User: The target is an archaeal TrmJ/YjtD family RNA methyltransferase: MISVVLLGSETSGNIGAIARAMKNFDLKNLIIINPKTDHTNDEALHRAKHAKKVLKNAKIKNYSYFDKKSEDSIFKDFDIIIATTSVLGSDYNIPRLPLTPETLFKNLDFTKKIVLVFGRDGSGLTNKEIKKCDLVLTIPSSANYPALNISHAAAIIFYEIYKITGSNKVNSHIIDASRKEREVILKKINKILDRLEFSTPEKKQTQKIAWENIVNKSFITKREAYALLGFLSKLEKEYE
The starting design is a 65-residue minibinder: MTEEEEEIKQRFIRAIIKIIGELKKAIFDVEEALEKDPNSEFYKSMLRRLEAKKDALRSLLYDLQ

The two are predicted to dock like this:
């Protein structure tokens, strides 16, 4: 389960836009720590469009929520706390050594209680705040203009999660050929190759290797595999 | 990098992320113990070692990606 925390939010428009992005990618749980603006004012609700429920259900917390000693604490509510930052890490800035979304989300256990923490619109999270988190995430961007608007950063991150956990995938009706189907194709190809005359045994072996590579690297669909099997079966019968 | 080498690397990254989560829980437990016994050199030393280990693992993750 993924929850979203906004710490020190400064503009209601960005809160609304983030709520909209949350709904676009099936995220519901919003927590706002120490907001500097009203997350339910007209600007926020206008920007949220059909995601007003995300804003209205949002939990508002004092800054004490971001303290390990507090009875009501982010550190007690979540298993994995992920800081977001626009600053790339270096040997001299160890607290900000960030992972990319690809590396992090590919390797994250989504059965855990996970929270993404976004900082202030302009200044982000402080180094002390980042040090309290378990992992640090950044979106690699152009060195010429690296600062993303916080709502745009959120939308990109939410999409990267959705690619792994989401149910709606483009071309979900297209099915890749199974390992067994690819193995049957290769067996038929090898039977045909064994019946062909080659000037050297090395040439036959070269063909076997080439077809193995083609079939395994081609990302063939189940439909393509069946078409190929039909063709290969016809060839087998013509050589017997 | 081969597909097999890439898979091993990703498994290693996943294991490190899991260990960081376990260290978070261990650190939390030691901090609670220190609240009850603030002068314990045993718990103070343990906390420093756990935090250093977590920091080292975060640095390793950055280098591996």
């Amino acid at each position: 389960m993924i929850s979203v925390v906004l710490l020190g939010s400064e503009t209601s428009g960005n809160i609304g836009a983030i709520a909209r992005a949350m709904k676009n990618f099936d995220l519901k749980n919003l927590i706002i720590i120490n907001p500097k603006t009203d997350h339910t004012n007209d600007e926020a609700l206008h920007r949220a469009k059909h995601a007003k429920k995300v804003l209205k259900n949002a939990k508002i917390k004092n800054y004490s929520y971001f303290d390990k000693k507090s009875e009501d604490s982010i550190f007690k509510d979540f298993d994995i706390i992920i800081a977001t930052t626009s600053v790339l890490g270096s040997d001299y800035n160890i607290p900000r050594l960030p992972l990319t979304p690809e590396t992090l989300f590919k390797n994250l256990d989504f059965t855990k209680k996970i929270v993404l923490v976004f900082g202030r619109d302009g200044s982000g999270l402080t180094n002390k705040e980042i040090k309290k988190c378990d992992l640090v995430l950044t979106i690699p961007s152009s060195a010429n203009y690296p600062a993303l608007n916080i709502s745009h950063a959120a939308a990109i991150i939410f999409y990267e999660i959705y690619k792994i956990t989401g149910s709606n995938k483009v071309n979900s009706h297209i099915i890749d050929a199974s390992r067994k189907e690819r193995e049957v194709i290769l067996k038929k190809i090898n039977k045909i190759l064994d019946r062909l005359e080659f000037s050297t045994p090395e040439k036959k072996q070269t063909q076997k290797i080439a077809w193995e590579n083609i079939v395994n690297k081609s990302f063939i669909t189940k439909r393509e595999a069946y078409a190929l099997l039909g063709f290969l079966s016809k060839l087998e019968k013509e050589y017997e | 990098m081969t597909e097999e080498e890439e898979e091993i690397k990703q498994r290693f990254i996943r294991a490190i992320i899991k260990i960081i989560g376990e260290l978070k829980k261990a650190i939390f437990d030691v901090e609670e113990a220190l609240e009850k016994d603030p002068n314990s050199e045993f718990y103070k030393s343990m906390l420093r070692r756990l935090e250093a280990k977590k920091d080292a693992l975060r640095s390793l993750l950055y280098d591996l990606q």
Where do they meet?

Advisor: The binder's first helix runs past target K106, N107, D134, K76 and K68. Its second helix and C-terminus lie along the target loop from P95 to T100. Every structure and binding outcome here is a computational prediction, not a measurement.

User: What does I13V+E31K do to the binder?

Advisor: Predicted affinity decreases sharply, and no reliable bound model emerges. I13 rests against target T103 and N107, and valine is shorter. E31 forms a salt bridge with target K68, which lysine would likely repel. Either substitution could be responsible.

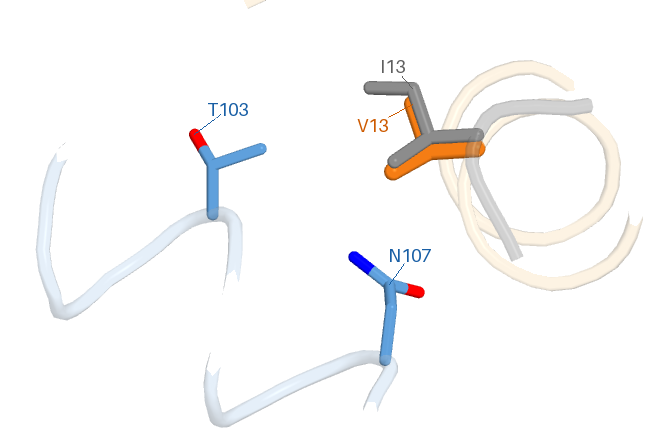
I13V beside target T103 and N107, with the old side chain gray, the new one orange and target residues blue. Each close-up shows one of several predicted models, with close polar atoms joined by dashes; the text follows the consensus of the predictions, so the two can differ.

User: And R58W?

Advisor: This mutant is a far poorer predicted binder, with no dependable placement. R58, in the second helix, hydrogen-bonds to the backbone of target P95. A bulky, rigid tryptophan probably cannot reproduce arginine's reach to that carbonyl.

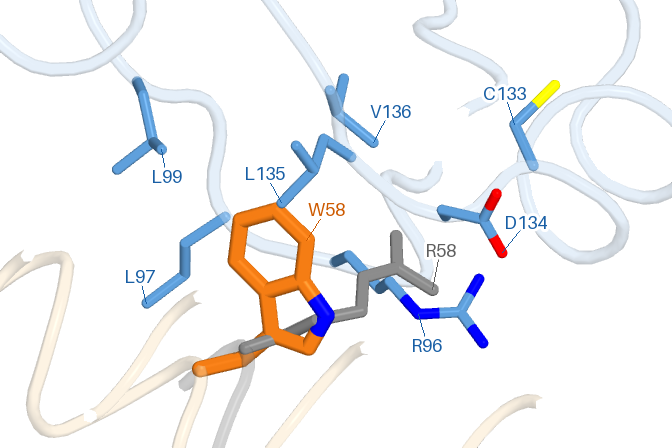
R58W near target R96, L97, L99 and D134.

User: What about I13L+I17H+E35Y?

Advisor: Predicted binding is greatly reduced, and the binder's position becomes uncertain. Both isoleucines lie against target N107, while E35 only grazes target K69. Reshaping that nonpolar surface and adding a polar histidine may spoil the fit, though no substitution is isolated.

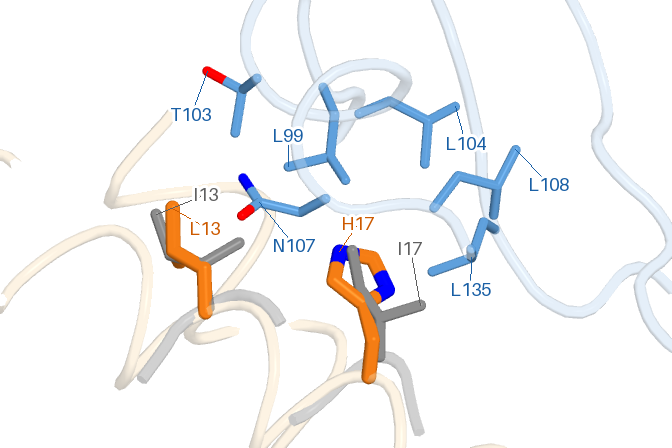
I13L and I17H, overlaid on the earlier pose, near target T103, L104 and N107.

User: How does E35R fare?

Advisor: Predicted affinity increases. Like the glutamate, the arginine only brushes target K69, although binder F28 gains contact with target F75. These contacts do not clearly explain the gain. The mutant becomes the parent sequence.

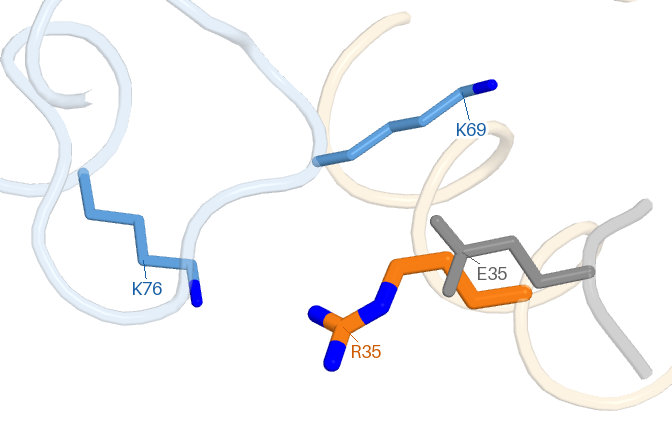
E35R near target K69 and K76.

User: What happens with F28Y+Y62F?

Advisor: Predicted binding is essentially unchanged, so the parent sequence stays. Position 28 still lies against target F75 and K76, and position 62 against target L97 and P98, suggesting that the rings matter more than the hydroxyls. Binder D55 loses its salt bridge to target K131 at no evident cost.

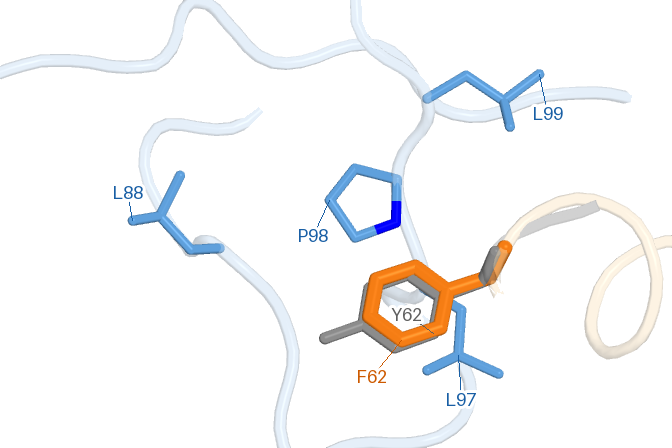
Y62F beside target L97, P98 and L99.

User: And E6Y+K24A+F28Y?

Advisor: Predicted affinity is much higher. E6 has no steady partner, whereas Y6 hydrogen-bonds to target K106. K24 hydrogen-bonds to the backbone of target F75 and F78 and presses against D79, I81 and D134; alanine only skims D79 and D134. Y28 keeps the phenylalanine's contacts.

Elsewhere, binder E51 replaces E31 as the salt-bridge partner of target K68, and binder R58 gains a bond to the target R96 backbone. Removing the long lysine may let the helices settle differently, but the credit cannot be divided. All three substitutions enter the parent sequence.

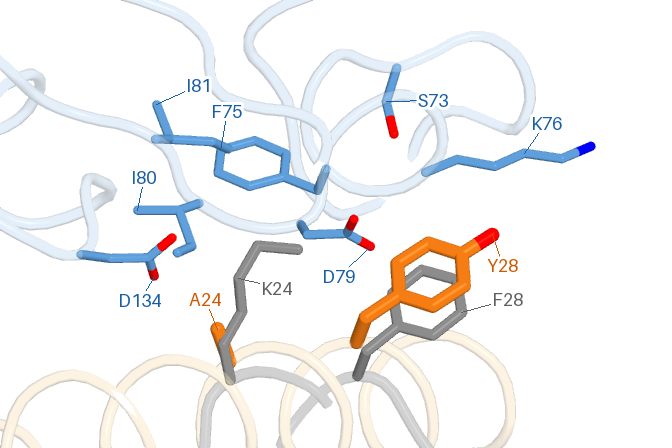
K24A and F28Y near target F75, K76, D79 and D134.

User: What does E31H+R35E+K54E give?

Advisor: A much poorer predicted binder, with no trustworthy complex. In the current parent sequence, E31 touches target K68, R35 bonds to the target K69 backbone and pairs with target E71, and K54 pairs with target D134. The charge reversals would set acid against acid at both salt bridges, a plausible cause, though histidine may contribute too.

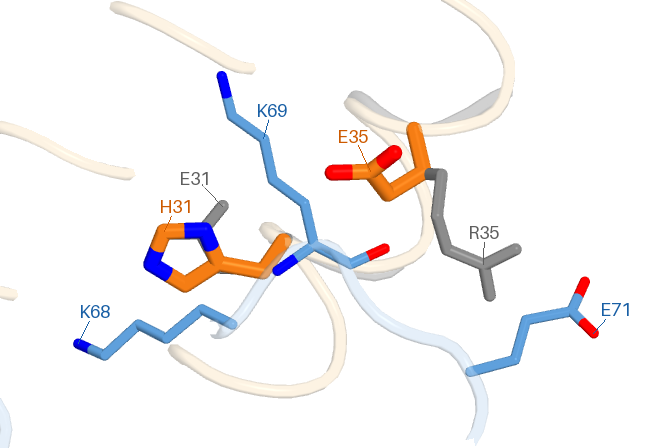
E31H and R35E, overlaid on the earlier pose, near target K68, K69 and E71.

User: How about E31Y+S59R?

Advisor: Predicted binding is improved. E31 touches only target K68, while tyrosine spans K68 and K69, perhaps lying along their hydrocarbon stems. S59 hardly reaches target L97, but the longer arginine rests on it. Either added contact could help, and both substitutions join the parent sequence.

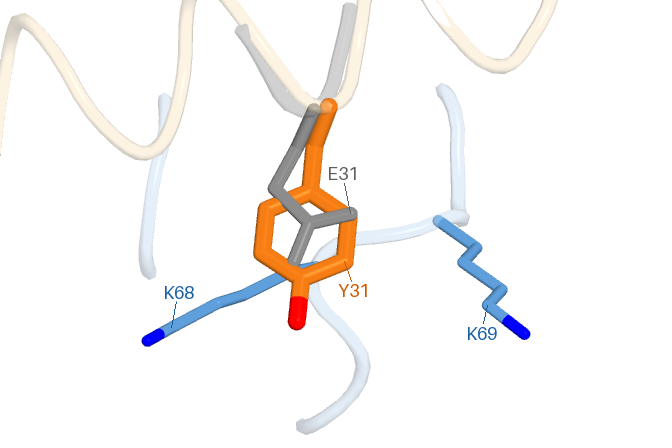
E31Y beside target K68 and K69.

User: What about T2S+E3P+K44Q?

Advisor: Predicted affinity stays about level. These positions, at the N-terminus and in the second helix, make no lasting target contact before or after, which fits the outcome. The parent sequence is kept.

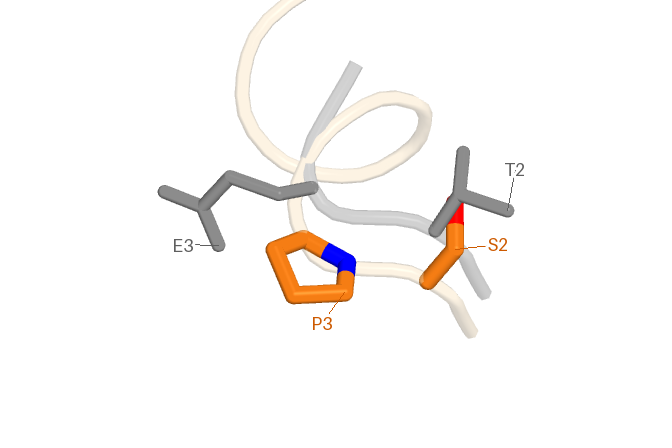
T2S and E3P, with no target residue close enough to draw.

User: And Y28I+Y31H+N39G?

Advisor: Predicted binding is about the same, and the mutant is not adopted. Isoleucine at 28 keeps target F75 but trades K76 for K68. Histidine at 31 covers target K68 and K69 as tyrosine does, and loop position 39 stays off the interface. Binder R35 exchanges its backbone bond for a salt bridge with target E71, and binder E32 pairs with target K76. This patch seems to accept several arrangements.

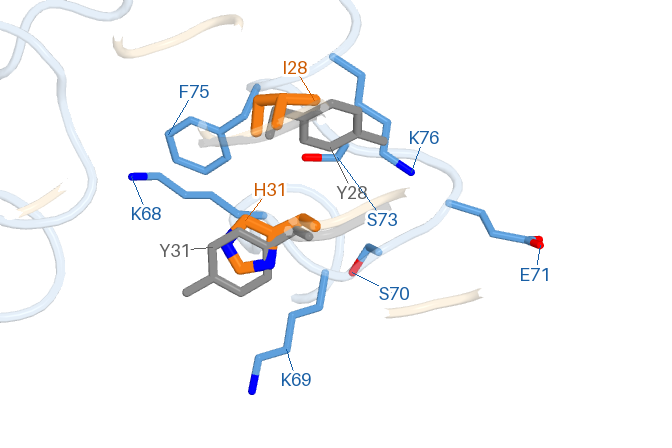
Y28I and Y31H near target K68, K69, F75 and K76.

User: What is the effect of Y62L?

Advisor: Predicted affinity decreases steeply. Tyrosine covers target L97 and P98, whereas leucine reaches only L97. Aromatic rings stack well on proline, so losing that contact is the likely cause. A new hydrogen bond from binder Q65 to target T100 does not compensate.

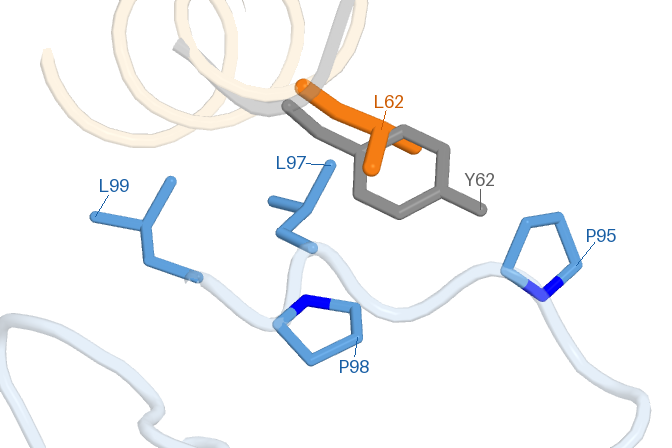
Y62L near target P95, L97, P98 and L99.

User: And Y62F by itself?

Advisor: Predicted binding is effectively unchanged. Phenylalanine retains both target L97 and P98. Taken with the leucine mutant, this suggests that position 62 needs the ring but can spare the hydroxyl. The parent sequence keeps tyrosine.

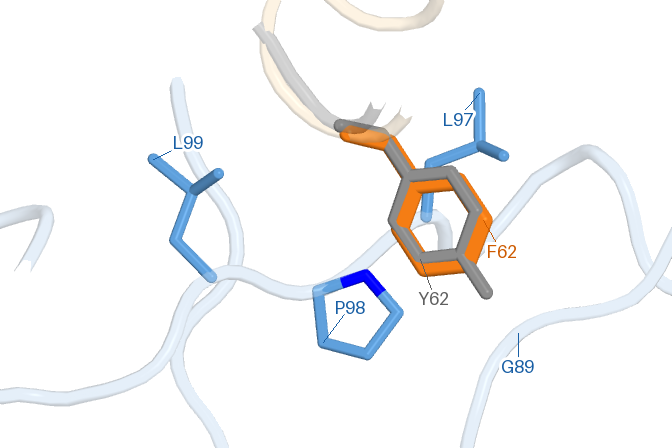
Y62F beside target L97, P98 and L99.

User: What does E3P do alone?

Advisor: Predicted affinity hardly moves. Neither residue engages the target, and proline is generally tolerated at the start of a helix, where this one sits. It is not carried forward.

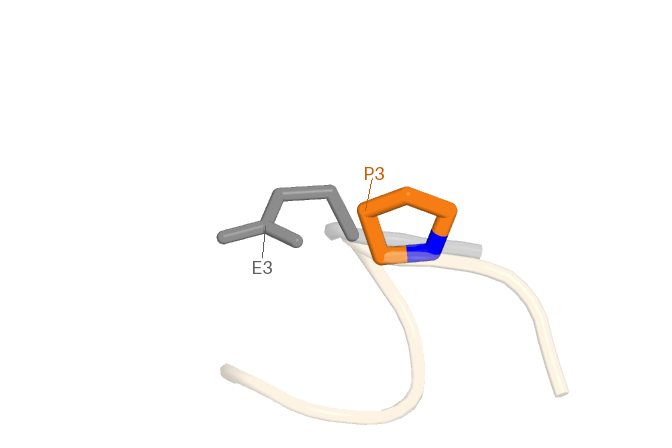
E3P, with no target residue within drawing range.

User: How does Q65M turn out?

Advisor: Predicted affinity is far lower. The C-terminal glutamine hydrogen-bonds to the backbone of target P98 and T100 and to T103, while lying against L99. Methionine touches P98 and L99 but makes none of those bonds. Nonpolar contact appears to be no replacement, even with binder I27 newly touching target K68.

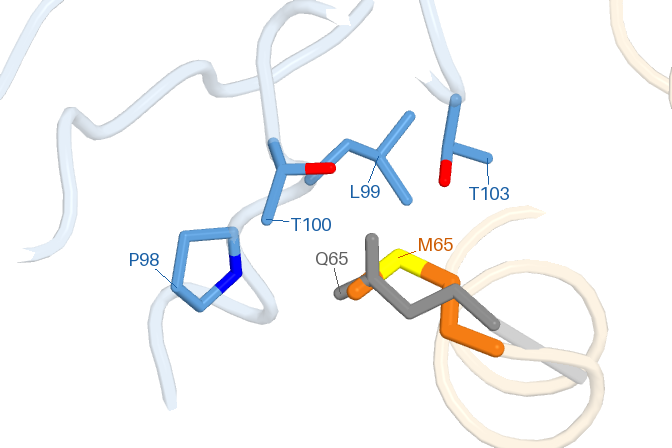
Q65M beside target P98, L99, T100 and T103.

User: What about S45N?

Advisor: Predicted binding is much as before. Neither serine nor asparagine at this second-helix position has a steady target partner. Binder Y6 gains some packing against target K106, without apparent benefit, and the parent sequence stands.

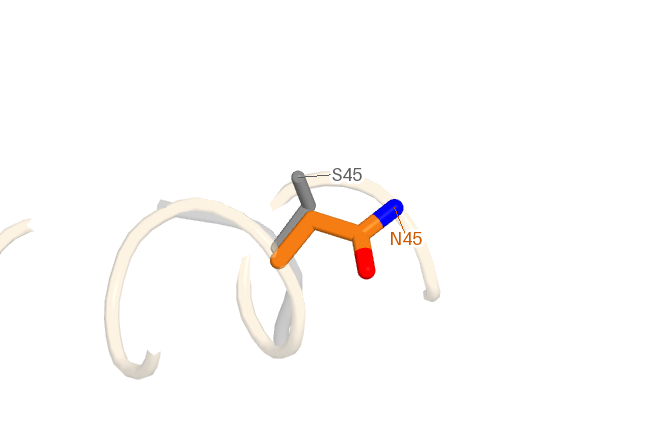
S45N, with no target residue near enough to show.

User: And Q65E?

Advisor: Predicted binding is reduced, though less than with methionine. Glutamate keeps the bonds to target T103 and the T100 backbone and adds one to the T100 side chain, but loses the bond to the P98 backbone. Glutamine's amide can donate to a carbonyl and a carboxylate cannot, which may explain the drop. Glutamine stays.

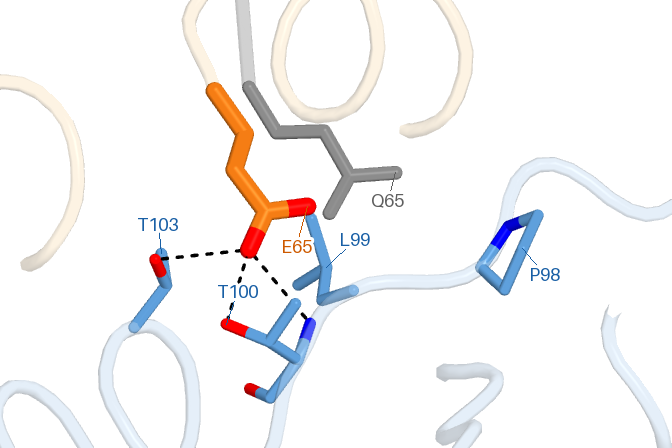
Q65E beside target P98, L99, T100 and T103.

User: Which design is best overall?

Advisor: The one carrying E6Y+K24A+F28Y+E31Y+E35R+S59R, a far better predicted binder than the start, with a confidently modelled interface.
Its sequence is: MTEEEYEIKQRFIRAIIKIIGELAKAIYDVYEALRKDPNSEFYKSMLRRLEAKKDALRRLLYDLQ

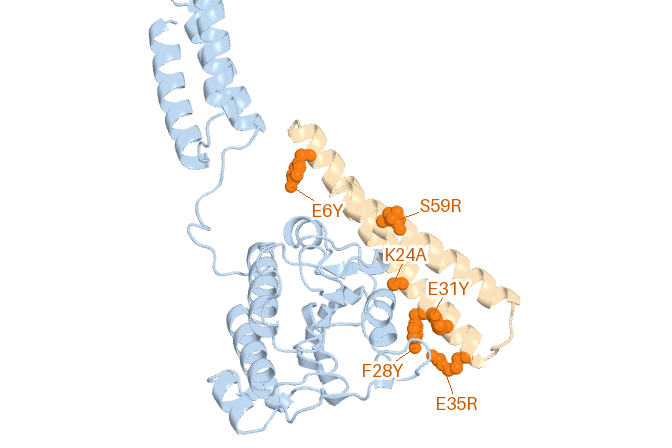
The final complex, with the target pale blue, the binder pale orange and side chains that differ from the start as orange spheres.

User: What does this target want from a binder?

Advisor: Single substitutions give the clearest evidence along the target's P95–T100 loop. There the predictions favor arginine at binder position 58 to reach the backbone, an aromatic ring at 62 over L97 and P98, and glutamine at 65 to both donate and accept hydrogen bonds. They disfavor tryptophan at 58, leucine at 62, and methionine or glutamate at 65.

Near target K68–K76, they favor arginine over glutamate at binder 35, and accept an aromatic or isoleucine at 28 and tyrosine or histidine at 31.

Other preferences rest on combined substitutions and are less certain. The predictions favor tyrosine at 6 facing target K106, a small residue at 24, and arginine at 59 on target L97. They also favor keeping binder I13 and I17 against target N107, keeping binder K54 opposite target D134, and avoiding new like-charge pairs. The substitutions tried away from the interface, at binder positions 2, 3, 39, 44 and 45, make little predicted difference.